A nanobody against catechol 2,3-dioxygenase

The surface this nanobody covers on catechol 2,3-dioxygenase is mostly β-strand, with exposed backbone and a hydrophobic patch flanked by lysines. All structures and binding effects described here are computed, not measured.

Target: MKQRRIAHITLLVKNYDDAIDFYTQKLGFSVFKDVKLSETKRWVVIAQKSESGIGLLLAQADGDLQMKMVGHQAGGRVFLFLHTDDFWRDYTEMKEKGVAFKESPRNEAYGTVVVFKDLYGNLWDLIEPK

Starting nanobody: QVQLQESGGGLVQAGGSLRLSCATSTHISSIDFLAWFRQAPGKEREFVAVLEFEFGSTDYANSVKNRFTISRDNAKNTVYLQMNSLKPEDTAVYYCAAIVVTKKGTVGVEFDNWGQGTQVTVSS

The two are predicted to dock like this:
């Protein structure tokens, strides 16, 4: 059987270290790779440790077009969906750490869910599926 | 420690093409990243292209994007830099550099294994 998988999703950032700090300190991501290429360019991959192998490849925005897209990668819709095995544990921890939530948590047929913003305004779901 | 040897440099007219090779002394499976850098006279060394080996992902400096392509041949333990549409500004000594897999991993590291360099001269 042929095997293909999504290895990385590009996340546009204004500053590598600000993004690393936010995602590791507030969302529990780990840095898997961080290689200096130049004074302004790094190869940075962050990911959750649990499974999948999908990483976020941080890309520092270069030029006006990319800078305008920072925080708007899904055009104002939810960009990514973060599944959790314990919604209230993670929601409470993220709230204590200052993560901006766009709404109060909802109980839906498919799970307990809340929309939050990353440091640039991209929208994410935190969801515990049923 | 890996030994790296560049080849394929030379003199070429503007608009022309060259392919550089970087032969590695170790099996390619022990390399995490391989990159090309270049240094023109009187300037600091600058990043050109990188190949990340686990997934085969690549990236380029803006000045060479869409003109240069980095690739590998695992059977030959060699990485290539295909340089098309060459400009006088591409004139430099080109170095390949590598980061090998170690117990320390690849977080907070810089390239620490370098070749001797190969001269590329692009004439008007």

Numbering is sequential along each chain, not by an antibody scheme. In the starting design, our initial lead, CDR3 runs alongside target D34 and K36, while the CDRs and framework together cover target V35, L37 and W43.

1. The replacements are F55→L, G108→Y and F111→M. Binder F55 rests against target R5, A7 and H8, G108 pairs with the backbone of target D34, and F111 covers target V35 and L37. If we introduce all three, we see looser predicted binding. L55 loses R5, Y108 leans on D34 without the backbone bond, and M111 only grazes the strand. Any of these could be responsible.

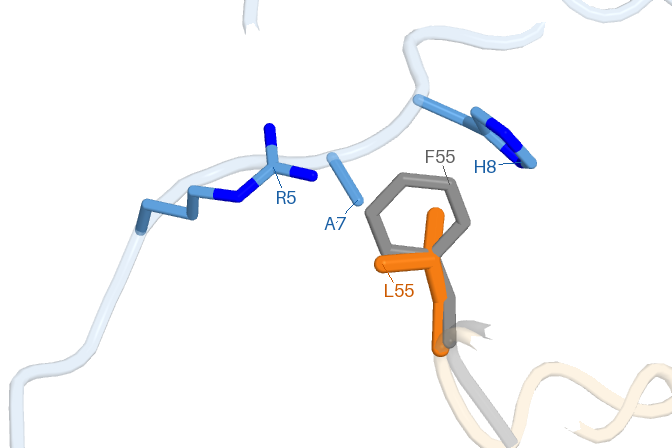
F55→L beside target R5, A7 and H8, with the old side chain gray, the new one orange and target residues blue. In every panel, a dashed line is a polar contact in that particular model; some don't hold up in repeat predictions, and the text doesn't count them.

2. E52→Q neutralizes a CDR2 residue that forms a salt bridge with target K33 and touches target W43. If it were made, binding would be expected to change little. Q52 keeps W43, but its salt bridge goes, as does that of binder E54. These charge pairs seem to contribute little.

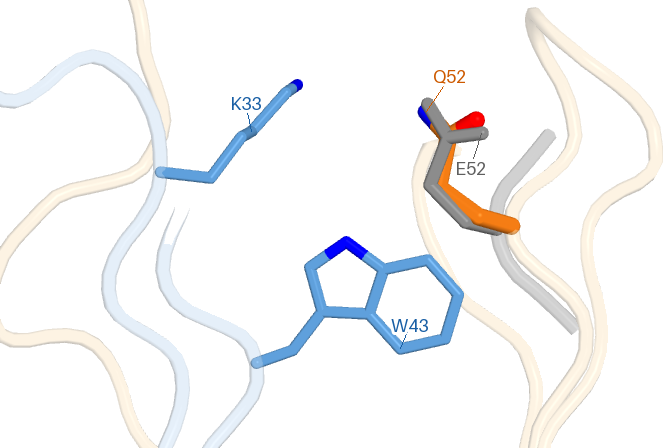
E52→Q with target K33 and W43.

3. This mutant combines F33→Y, S57→R and F111→Y. Binder F33, in CDR1, lies against target K33, V35 and W43; S57 touches W43, and F111 covers V35 and L37. Following these replacements, the nanobody is predicted to bind far less tightly. It cannot be placed reliably, so contacts cannot tell us why.

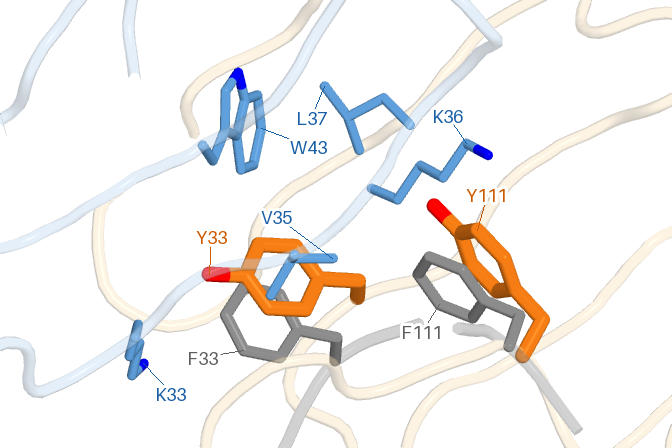
F33→Y and F111→Y with target K33, V35, K36, L37 and W43.

4. F111→E puts a carboxylate where the CDR3 ring meets target V35 and L37. It appears to impair modelled binding. E111 finds no lasting partner, and the backbone bond to target D34 shifts from binder T106 to V107. A charged group is presumably a poor cover for these aliphatic side chains.

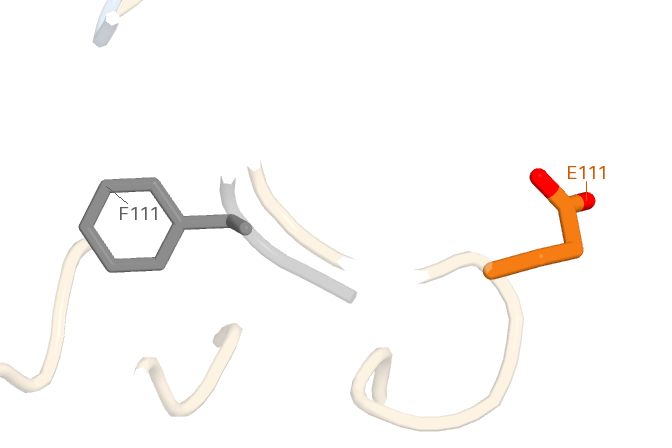
F111→E, with the old binder laid onto the new pose.

5. T106→N changes a CDR3 residue whose backbone pairs with target D34. I would flag it as tighter in prediction, and it becomes the current lead. N106 keeps that bond, and binder V109 now touches target V35. Losing threonine's β-branch may let the loop settle better.

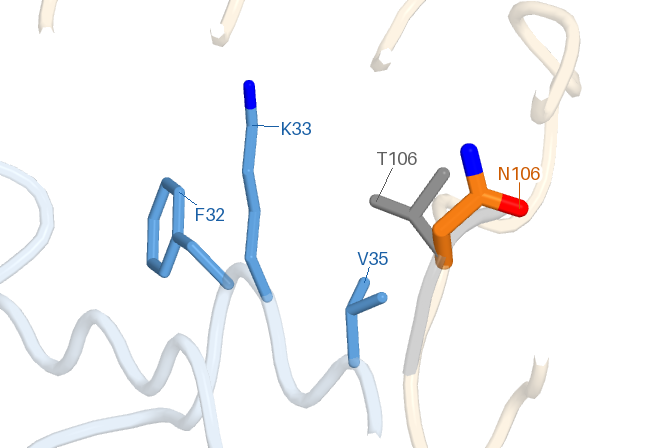
T106→N near target F32, K33 and V35.

6. With N106 carried forward, F33→N, F55→Y and F111→Y alter the rings facing target K33, V35 and W43; R5, A7 and H8; and V35 and L37, respectively. If we introduce them, we expect much looser binding. No dependable pose emerges. Added polarity over the hydrophobic patch is a plausible cause, but the replacements cannot be separated here.

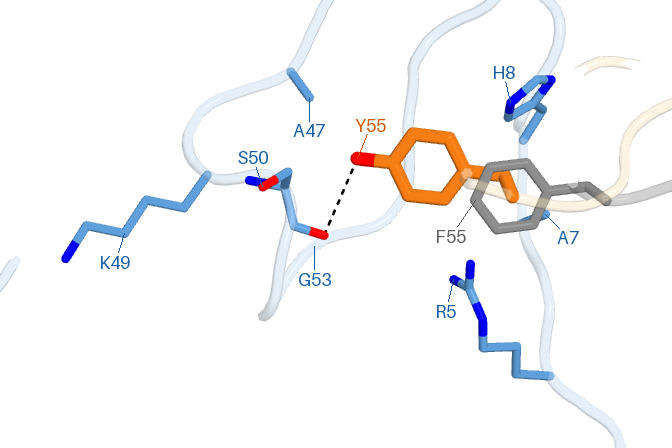
F55→Y among target residues including R5, A7 and H8.

7. V107→K puts a charge on a CDR3 residue touching target V31. If it were made, predicted binding would stay about level, so the lead keeps valine. K107 forms a salt bridge with target D17, and binder K104 and G105 reach target F32 and V31. However, binder D32 and E110 lose salt bridges and N106 loses its backbone bond, so gains and losses may cancel.

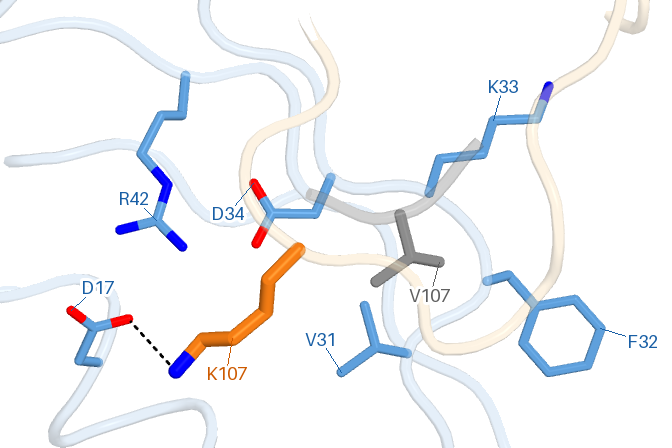
V107→K with target D17, V31 and nearby residues.

8. F55→G removes the CDR2 ring lying against target R5, A7 and H8. Following this replacement, the nanobody is predicted to bind about as tightly as the current lead, which stands. G55 makes no persistent contact, while binder E52 gains a hydrogen bond to H8. Either the ring adds little or that bond compensates.

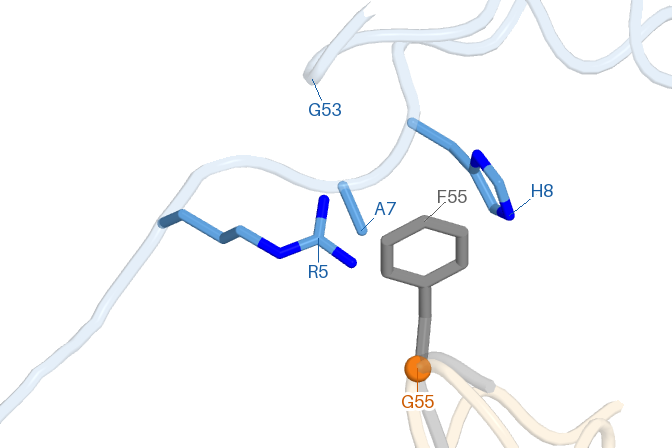
F55→G with target R5, A7, H8 and G53.

9. F55→I comes with D59→Q and G108→L. Binder F55 touches target R5, A7 and H8, D59 forms a salt bridge with target K41 and touches W43, and G108 pairs with D34. The combination appears to weaken computed binding. I55 loses R5 and Q59 keeps only W43. L108 trades its backbone bond for contact with target D34, V35, K36 and R42, while neighboring CDR3 contacts drop away. The lost salt bridge is a suspect, though not isolated.

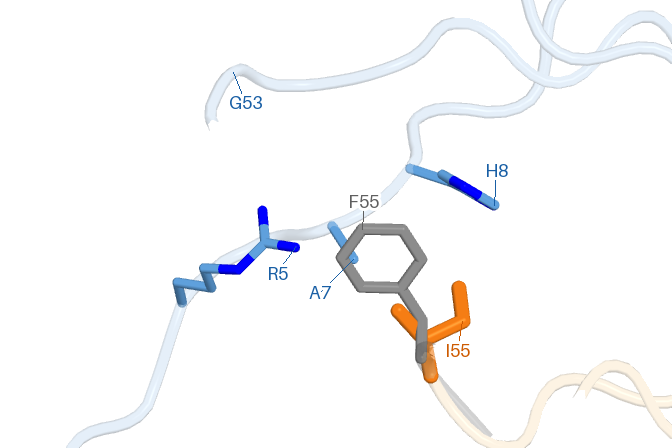
F55→I with target R5, A7, H8 and G53.

10. Here we have V50→W, F55→Q and G108→R. Binder V50, in CDR2, sits against target L37 and W43, F55 against R5, A7 and H8, and G108 beside D34. I would flag this as far looser than the current lead in prediction. The model finds no convincing arrangement; tryptophan might crowd the patch, but that is conjecture.

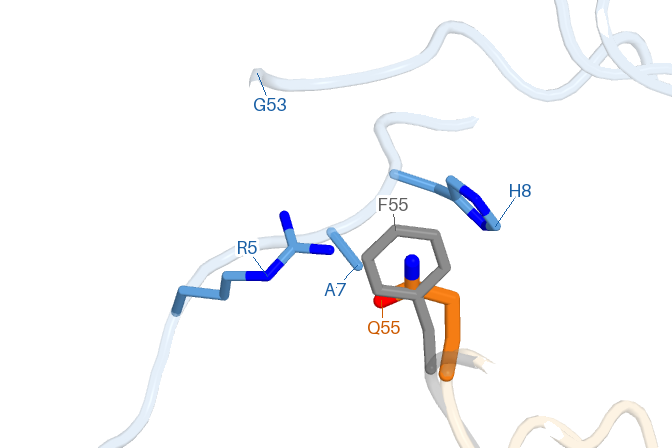
F55→Q with target R5, A7, H8 and G53.

11. F33→E replaces only the ring over target K33, V35 and W43. If we introduce it, predicted binding becomes much looser, and the binding geometry is uncertain. Despite the nearby lysine, burying a charge against valine and tryptophan probably costs too much.

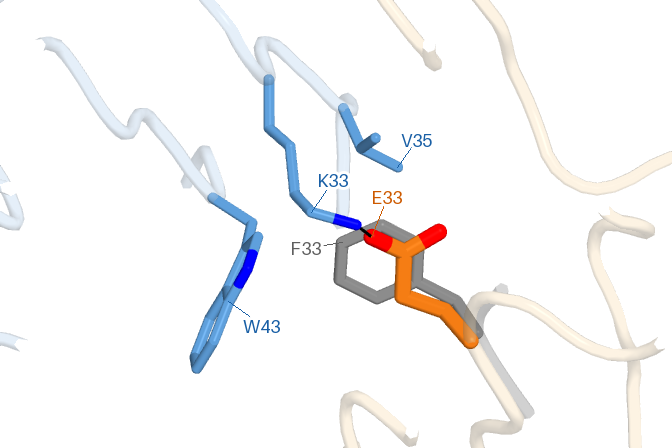
F33→E with target K33, V35 and W43.

12. F33→Q offers the same target residues, K33, V35 and W43, a neutral amide. If it were made, binding would be expected to suffer. Q33 still touches V35 and W43 but loses K33, as does binder E54. Glutamine is likely easier to bury than glutamate, yet a poor substitute for a nonpolar ring.

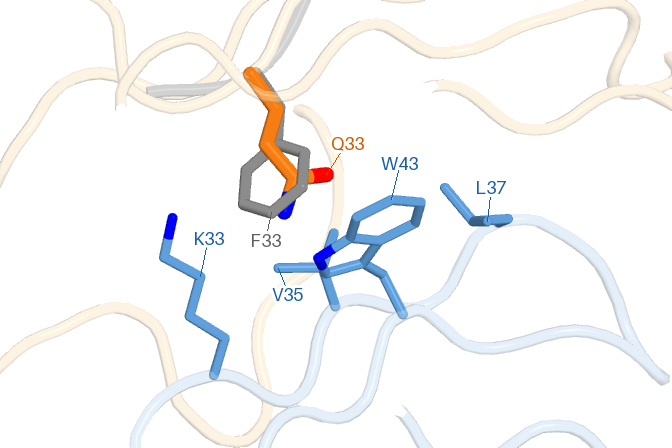
F33→Q with target K33, V35, L37 and W43.

13. F33→V and V50→F change two binder residues that share target W43, while F55→Q changes the ring by target R5, A7 and H8. Following these replacements, predicted binding roughly matches the current lead, which is retained. V33 only brushes target K33 and V35, F50 holds L37 and W43, and Q55 hydrogen-bonds to R5 and touches A7. Binder E52 loses W43 and E54 its salt bridge. The larger F50 may offset the smaller V33.

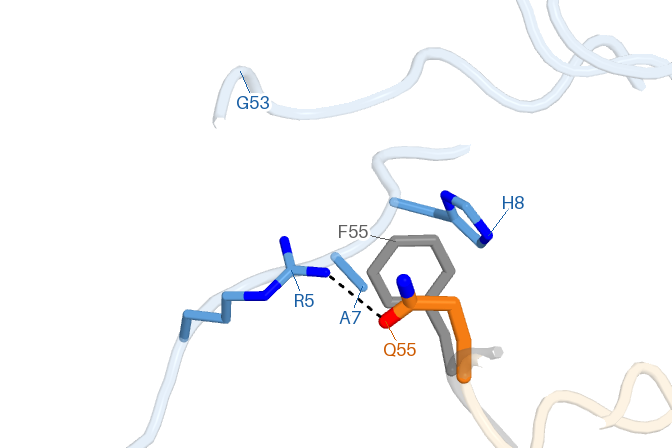
F55→Q beside target R5, A7, H8 and G53.

14. F111→Y, on its own, adds a hydroxyl to the ring covering target V35 and L37. It appears to impair predicted binding severely. Y111 keeps only L37, and binder V109 loses its backbone bond to target D34. The hydroxyl probably displaces the ring and disturbs the strand pairing, which could also account for mutants 3 and 6.

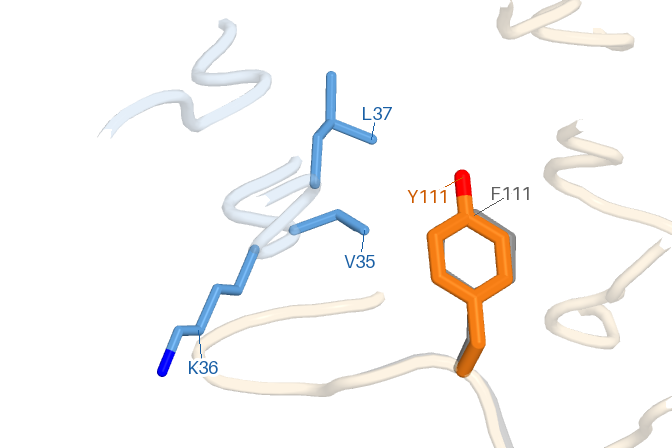
F111→Y with target V35, K36 and L37.

15. S57→Q, G108→A and F111→Y alter binder contacts with target W43, the D34 backbone, and V35 and L37, respectively. I would flag the set as much looser in prediction. There is no trustworthy pose to inspect, but Y111 alone was enough for a large loss, so we learn little about its companions.

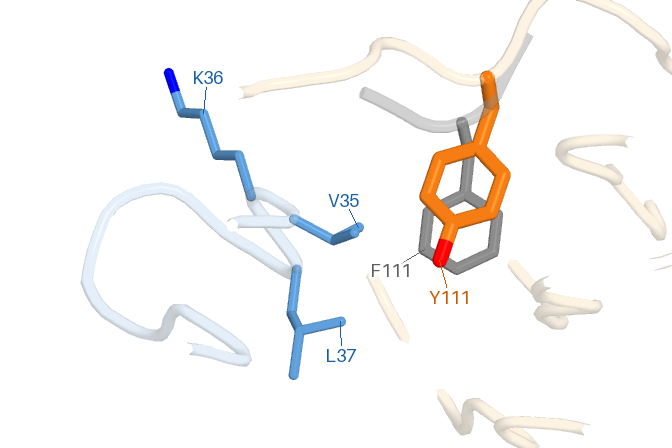
F111→Y beside target V35, K36 and L37.

16. This mutant carries S57→G, G105→L and G108→L. Binder S57 touches target W43, G105 has no stable partner, and G108 pairs with target D34. If we introduce them, we see tighter predicted binding, and this becomes the current lead. G57 only skims W43, L105 meets target F32, and L108 lies against target D34 and K36. Binder N106 moves its hydrogen bonding to the backbone of target V31, while V107 and V109 lose their packing. Wider nonpolar coverage of the strand may explain the gain, though no replacement is isolated, and L108 also appeared in mutant 9.

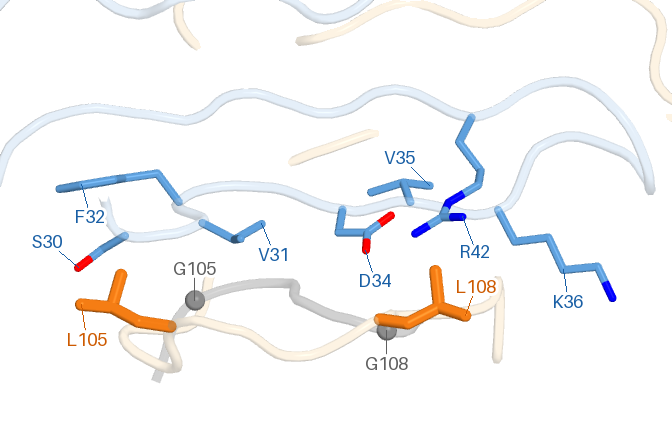
G108→L and G105→L with target residues including V31, F32, D34 and K36.

The best design is mutant 16, carrying S57→G, G105→L, T106→N and G108→L. It is predicted to bind far better than the start, with a confidently modelled interface.

Final nanobody: QVQLQESGGGLVQAGGSLRLSCATSTHISSIDFLAWFRQAPGKEREFVAVLEFEFGGTDYANSVKNRFTISRDNAKNTVYLQMNSLKPEDTAVYYCAAIVVTKKLNVLVEFDNWGQGTQVTVSS

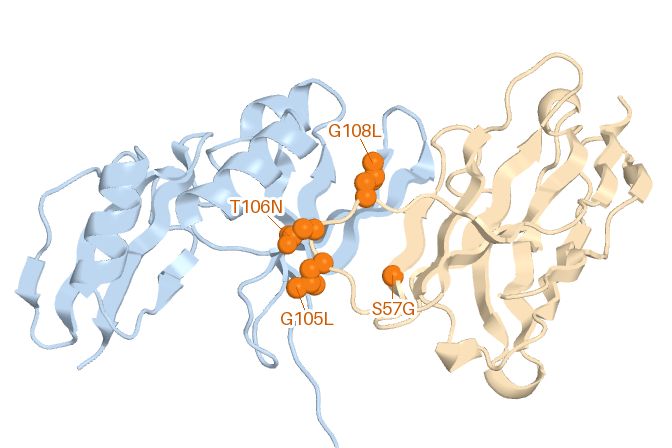
The whole final complex, with the target pale blue, the binder pale orange and side chains that differ from the start as orange spheres.

The predictions favor, above all, nonpolar cover for target V35, L37 and W43. Binder position 111 does best with phenylalanine, and position 33 wants a hydrophobic side chain, with valine tolerated in the company of F50 and Q55. Binder F47, V50 and I99 complete that cover. They also favor a CDR3 that follows the target strand, with V109 pairing to the backbone of target D34 and K36, asparagine at 106, and leucines at 105 and 108, tested together with glycine at 57. Keeping binder D59 opposite target K41 seems prudent, whereas binder positions 52, 55 and 107 each tolerate a change. The replacements to avoid are charged or polar side chains at 33, and glutamate or even the seemingly conservative tyrosine at 111.